Changing an antibody Fv against an HTH cro/C1-type domain-containing protein

Target sequence: MEDGKAYKMNLELIKKARIEKGDSLQKMVNLIEVLDKTKYYRRENGIINFKPEEIPLIAHILEIPLEKMFIKVSKKEIHCSK

Starting Fv, with VH and VL each numbered sequentially: VH: QVQLKQSDAELVKPGASVKISCKASGYTFTNRFAHWVKQKPEQGLDWIGYIFIDISFTKYNEKFKDKVTLTADKSSSTASMHLNSLTSEDSAVYFCKRRVGTIEYWGQGTTLTVSS VL: DILMTQSHKFMSTSVGDRVSITCKASQDIETLLAWYQQKPGRSPKVLIYSASNRQTGVPDRFTGSGSGTDFTLTISNVQSEDLTDYFCQQSDDLPWTFGVGTKLELK

The two are predicted to dock like this:
Amino acid sequence: MEDGKAYKMNLELIKKARIEKGDSLQKMVNLIEVLDKTKYYRRENGIINFKPEEIPLIAHILEIPLEKMFIKVSKKEIHCSK
Amino acid sequence: QVQLKQSDAELVKPGASVKISCKASGYTFTNRFAHWVKQKPEQGLDWIGYIFIDISFTKYNEKFKDKVTLTADKSSSTASMHLNSLTSEDSAVYFCKRRVGTIEYWGQGTTLTVSS
Amino acid sequence: DILMTQSHKFMSTSVGDRVSITCKASQDIETLLAWYQQKPGRSPKVLIYSASNRQTGVPDRFTGSGSGTDFTLTISNVQSEDLTDYFCQQSDDLPWTFGVGTKLELK
């Protein structure tokens, strides 16, 4: 059975892009408006998922191509030898 | 200084459509959202939705998604709200709102009267 | 949708008094609450954001408090220009929602 979770958010790229642009968490939330600092922090660090409607906004603000906002989950990561 | 100037009051007949505009001026266009709010006399406010101007990405309150279409023109710094199939329930004051940092700016409001 | 309840539609006070206006959220919204003042014929004006932060230019007599579900706007030393409408708004989740307002009147 093929699972429906073949992709996950590329949180590392999102965080790296924000830092490379010199954007503090406060600057990000000023640009996003619909997330406060705590909610953005939780999303960027994988504590809570980004909502679908948030993804185009983040991609645009951080200048990330939308298709790069996701990475494919490999079978290796699913089974991962500890 | 940031200013939001809305279009003038409208008196329209049921079934018509109307466009309410909101023009921003000032040097600080770091804010990329325009929000719209409806206020009926003696009632609270309803958040209608926003448009993220850069890519014309919209989010609507489900209550208004079949009534309202939000658009923006970056070249004129104008956000617009289109209301269709007007009824007396659409009579209200409509506000646009934008934010610069933590400071909110509101347009002066546009009164829409739908009268048979 | 998050329901914002202001239990008193009207409150009576006198100039110089202290009055507290309450707002209750139907779920935990942390501190994601703003208080607005609106005078007749005018657009809303934010007084308090993030539950307790006074907006630039707002007099010290306006104070916001609370977190979670219960929030209070306190006006100390009420002035005649304060006898108008106040409402809360949550910004925790879309759609953003407002309380129906509390009208502050002269006793």

Nothing here has been tested at the bench: all structures and effects on binding are model predictions.

The first mutant changes VH T to Y at position 30 and R to M at position 99. Its predicted binding underperforms the starting design, which remains the running best. Y30 only grazes target L31. M99 lies against target E33 as the arginine did, but without a positive charge to complement that acid, which may be the cost.

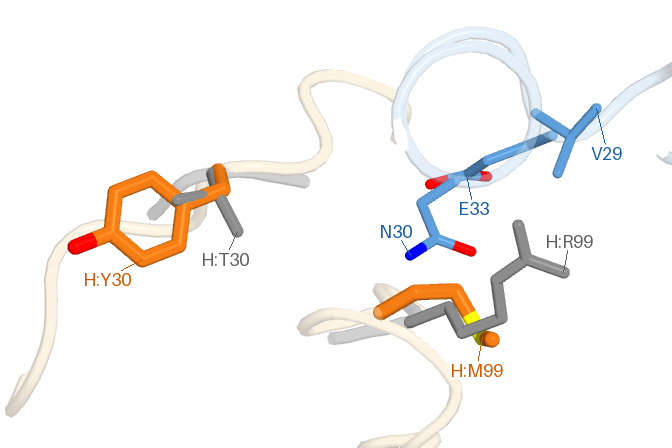
VH T to Y at 30 and R to M at 99 near target N30 and E33, with old side chains gray, new ones orange and target residues blue. Here and below, any dashes link polar atoms that lie close in one sampled model; some don't hold up in repeat predictions, and the text doesn't count them.

With VH Y to I at position 50 and VL E to S at position 30, predicted binding comes out stronger, and this mutant becomes the running best. I50 keeps the tyrosine's contact with target V34. S30 gives up a salt bridge to target R42 but removes a negative charge beside target D36, plausibly easing repulsion. Nearby, VH N31 gains a hydrogen bond to the backbone of target N30, and VH F33 reaches V34. Either change could be responsible.

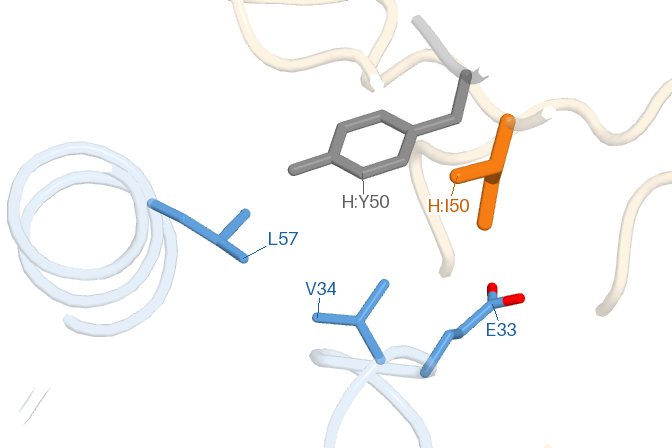
VH Y to I at 50, with target E33, V34 and L57.

Carrying VH F to L at position 33 and R to N at position 99, the Fv is predicted to attach far less firmly. The model cannot place it reliably. F33 covered target I32, E33, V34 and L57, and R99 formed a salt bridge with E33, so shrinking both may leave this patch unsupported.

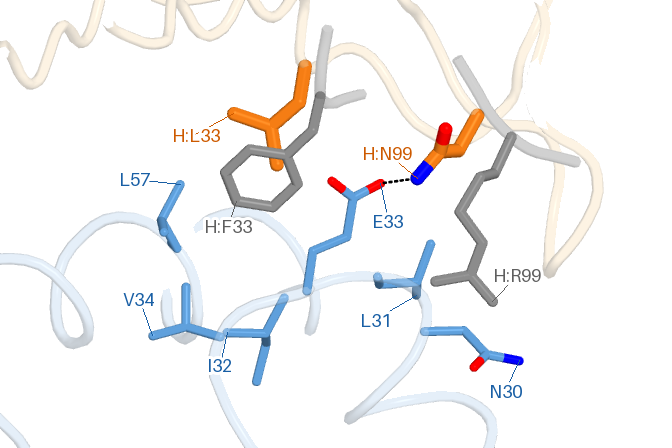
VH F to L at 33 and R to N at 99, with target I32, E33, V34 and L57.

With VH N to S at position 31 and VL W to D at position 96, computed binding comes out far weaker, again without a dependable bound arrangement. N31 hydrogen-bonded to target N30 and E33, and W96 rested on target V34. An aspartate is a poor chemical match for valine, especially next to acidic E33.

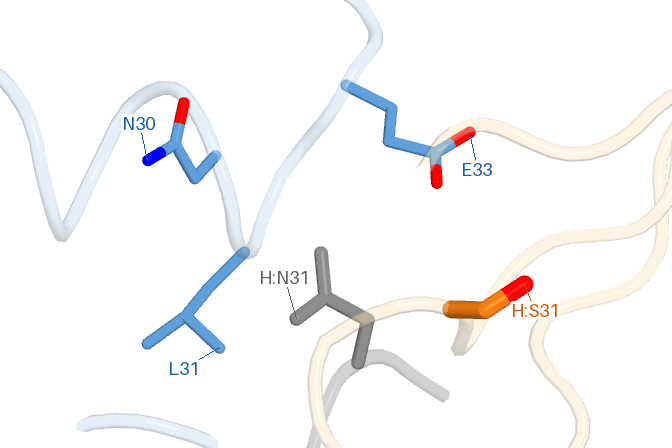
VH N to S at 31, with target N30, L31 and E33.

The next mutant changes VH F to W at position 57 and R to K at position 99. Its predicted binding outperforms the running best, and both changes carry forward. W57 keeps the contacts with target V34, E53 and L57 and adds a hydrogen bond to the E53 backbone, which phenylalanine cannot donate. K99 stays positive and touches target E33, though without the salt bridge. The added bond is a plausible, unisolated source of the gain.

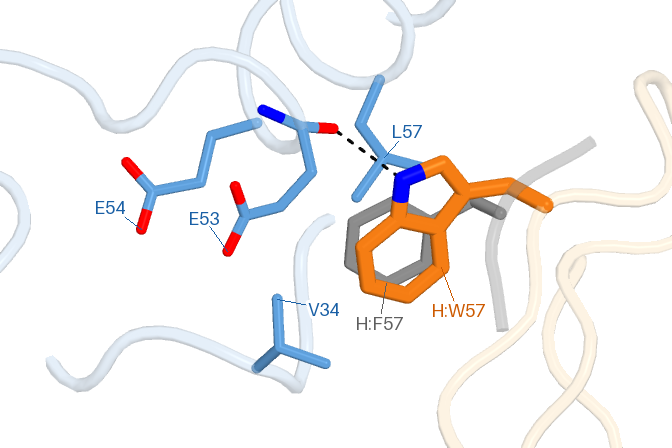
VH F to W at 57, with target V34, E53 and L57.

For VH T to M at position 30 and K to Y at position 99, modelled binding is far less strong than for the running best. M30, like threonine, just brushes target L31. Y99 still touches target E33, but VH F33 loses target V34. Again, an uncharged residue at 99 accompanies a decline.

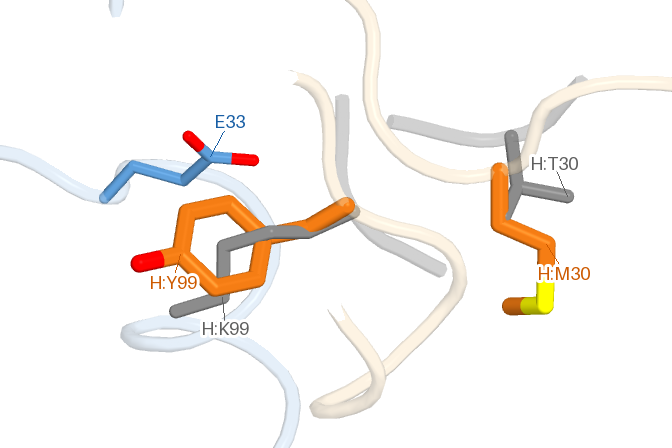
VH T to M at 30 and K to Y at 99, with target E33.

Carrying VH F to P at position 33 and D to Q at position 54, the Fv is expected to attach with about equal firmness, so the running best stands. P33 touches only target E33, and Q54 meets target H60 without the aspartate's hydrogen bond. VH R32 takes over from N31 in bonding to the backbone of target N30 and also engages target L31, perhaps compensating.

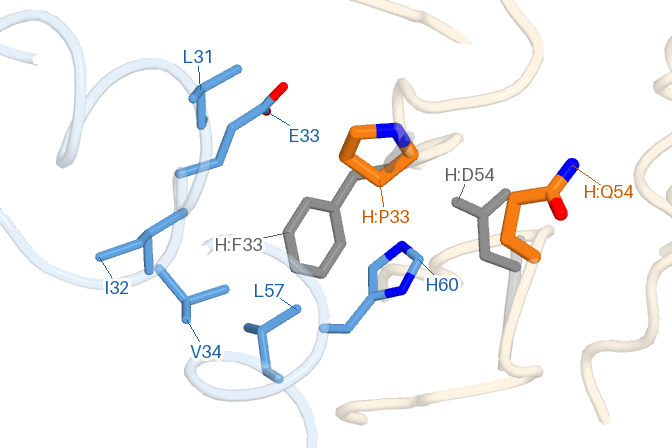
VH F to P at 33 and D to Q at 54, with target I32, E33, L57 and H60.

With VH D to T at position 54 and W to Y at position 57, predicted binding comes out weaker. T54 hardly reaches target H60. Y57 covers the same residues as tryptophan but lacks its bond to the backbone of target E53. VH N31 also switches from target N30 and E33 to H60.

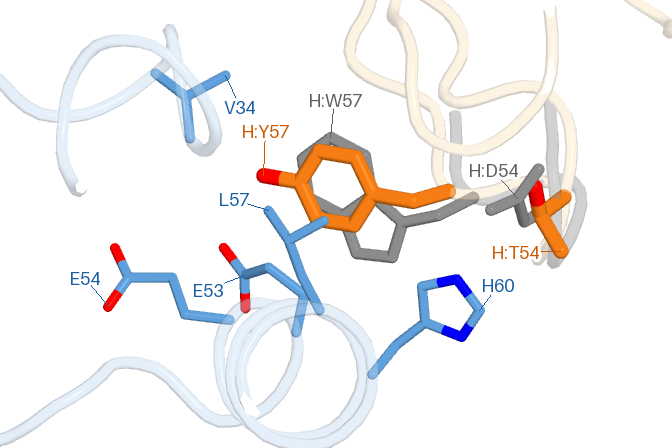
VH D to T at 54 and W to Y at 57, with target V34, E53, L57 and H60.

Another mutant changes VH D to L at position 54 and VL D to E at position 92. Its predicted binding falls far short of the running best. L54 touches target H60 but cannot hydrogen-bond to it, while E92 preserves the salt bridge to target K39. VH N31 loses its bonds to target N30 and E33, yet the contacts do not fully explain so large a drop.

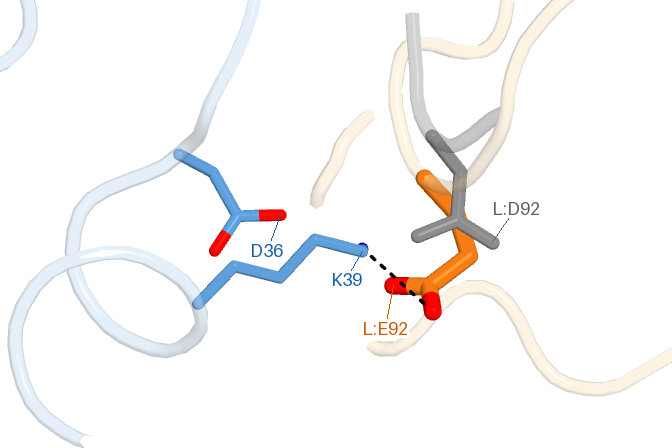
VL D to E at 92, with target D36 and K39.

For VH I to F at position 50 and VL D to L at position 92, modelled binding is less strong. F50 sits more closely on target V34, but VH W57 loses its bond to the backbone of target E53. L92 removes both the like charge near target D36 and the salt bridge to target K39, which VL D93 picks up. The bulkier ring may disturb its neighbors, or the aspartate may be missed.

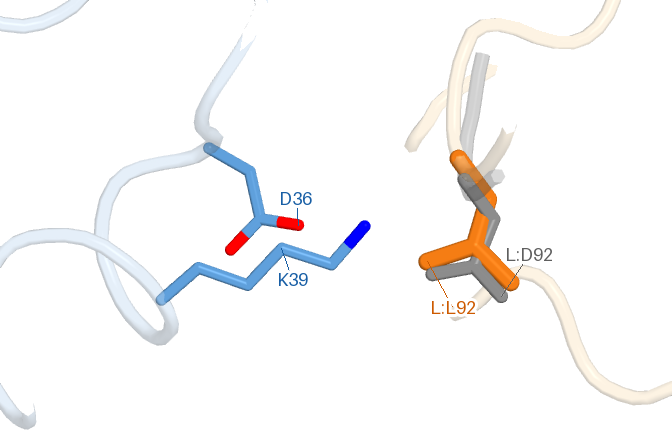
VL D to L at 92, with target D36 and K39.

Carrying VH D to N at position 54 and G to T at position 101, the Fv is predicted to attach less firmly. N54 touches target H60 without hydrogen-bonding, and T101 loses the glycine's faint contact with target N30. Replacing glycine may also restrict the shape of CDR-H3.

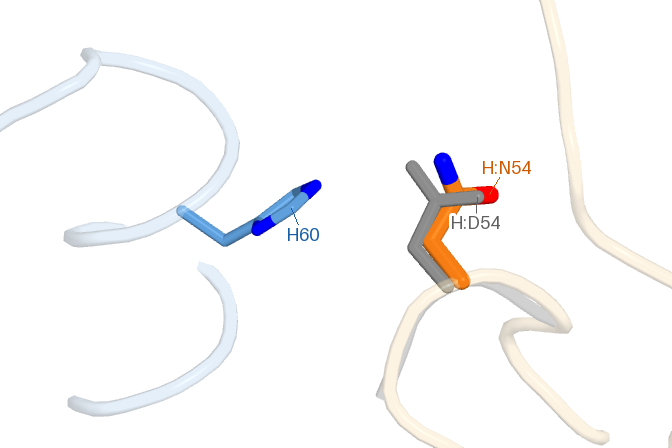
VH D to N at 54, with target H60.

With VH D to A at position 54 and W to Y at position 57, computed binding comes out about equal to the running best, which is retained. A54 touches target H60, and Y57 lies on target E53 and L57 without the backbone bond. The weaker mutant with Y57 differs only in having threonine at 54, so alanine suits this setting better, perhaps because it is small and unbranched.

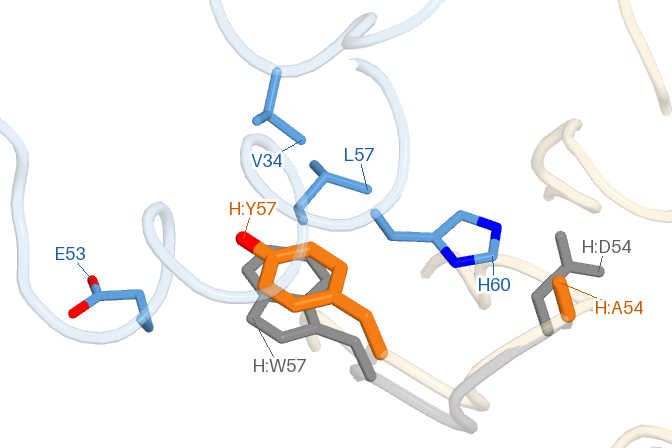
VH D to A at 54 and W to Y at 57, with target E53, L57 and H60.

The following mutant changes VH F to M at position 52 and VL D to Q at position 92. Its predicted binding underperforms the running best. M52 keeps target L57 and H60 but loses I61, and VH I55 and W57 shed contacts too. Neutral Q92 leaves the salt bridge with target K39 to VL D93. Either site could account for the decline.

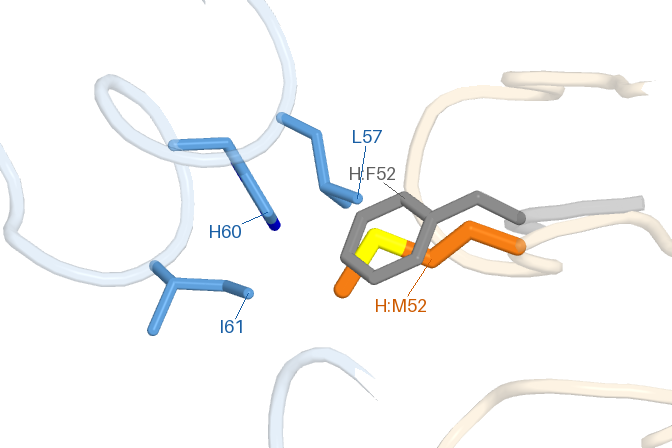
VH F to M at 52, with target L57, H60 and I61.

For VH F to T at position 52 and D to E at position 54, modelled binding is far less strong. Short T52 retains only a glancing contact with target L57, losing H60 and I61. E54 preserves the hydrogen bond to target H60, so that bond is evidently not enough.

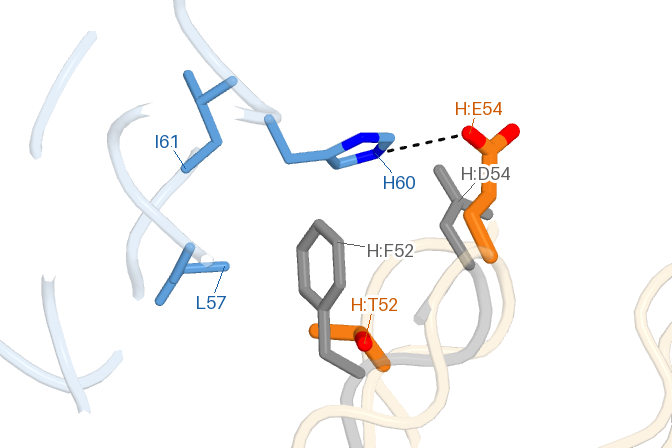
VH F to T at 52 and D to E at 54, with target L57, H60 and I61.

Carrying VH N to S at position 31 and F to I at position 33, the Fv is expected to attach less firmly. S31 appears too short to bond to target N30 and E33, and I33 keeps only E33 of the ring's broad footprint. Unlike in the proline mutant, no neighbor makes up the loss.

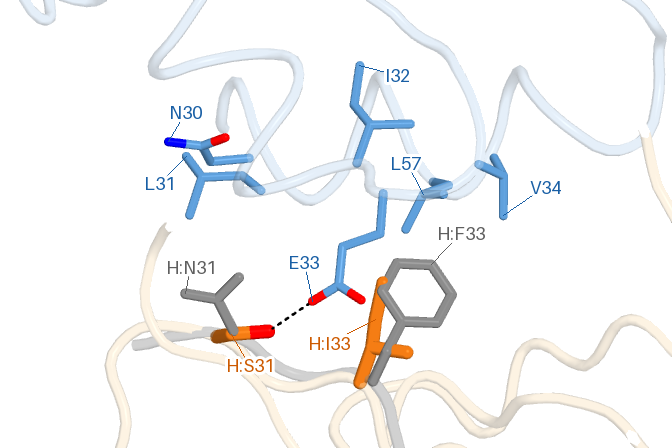
VH N to S at 31 and F to I at 33, with target N30, I32, E33 and L57.

With VH N to Q at position 31 and F to H at position 52, predicted binding comes out stronger, giving a new running best. Longer Q31 keeps the hydrogen bonds to target E33 and the N30 backbone and now also rests against N30. H52 only skims target L57 and H60, and VH D54 lets go of H60. The added contact suggests Q31 helps, but neither change is isolated.

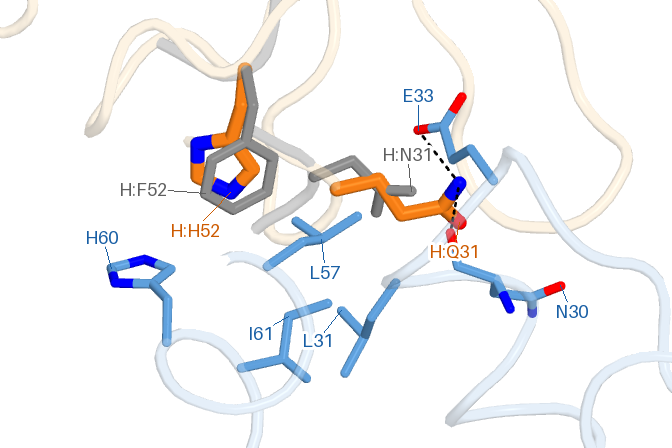
VH N to Q at 31 and F to H at 52, with target N30, E33, L57 and H60.

This mutant is the overall best, with a confidently modelled interface and far stronger predicted binding than the start. It carries VH Q31, I50, H52, W57 and K99, plus VL S30.

Final sequence: VH: QVQLKQSDAELVKPGASVKISCKASGYTFTQRFAHWVKQKPEQGLDWIGIIHIDISWTKYNEKFKDKVTLTADKSSSTASMHLNSLTSEDSAVYFCKRKVGTIEYWGQGTTLTVSS VL: DILMTQSHKFMSTSVGDRVSITCKASQDISTLLAWYQQKPGRSPKVLIYSASNRQTGVPDRFTGSGSGTDFTLTISNVQSEDLTDYFCQQSDDLPWTFGVGTKLELK

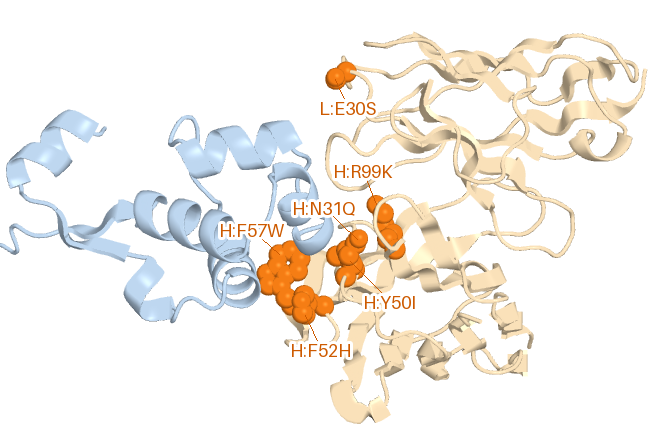
The final complex, with the target pale blue, the Fv pale orange and side chains that differ from the start as orange spheres.

Against this target, the predictions favor hydrogen-bond donors around its N30 and E33, supplied by an amide at VH 31 and by VH H35, with a positive residue at VH 99. Target I32, V34 and L57 suit nonpolar cover from VH F33, I50 and W57 and VL W96, although mutants with proline at 33 or tyrosine at 57 can hold level. At the edges, VH K59 pairs with target E53 and VL D92 with target K39. The hydrogen bond to target H60 appears dispensable.

The predictions disfavor mutants with serine at VH 31, methionine or threonine at VH 52, an uncharged VH 99, a replaced VL D92 or an acid at VL 96, and favor the one that drops the VL 30 acid beside target D36. Because the changes come in pairs, these preferences remain inferences.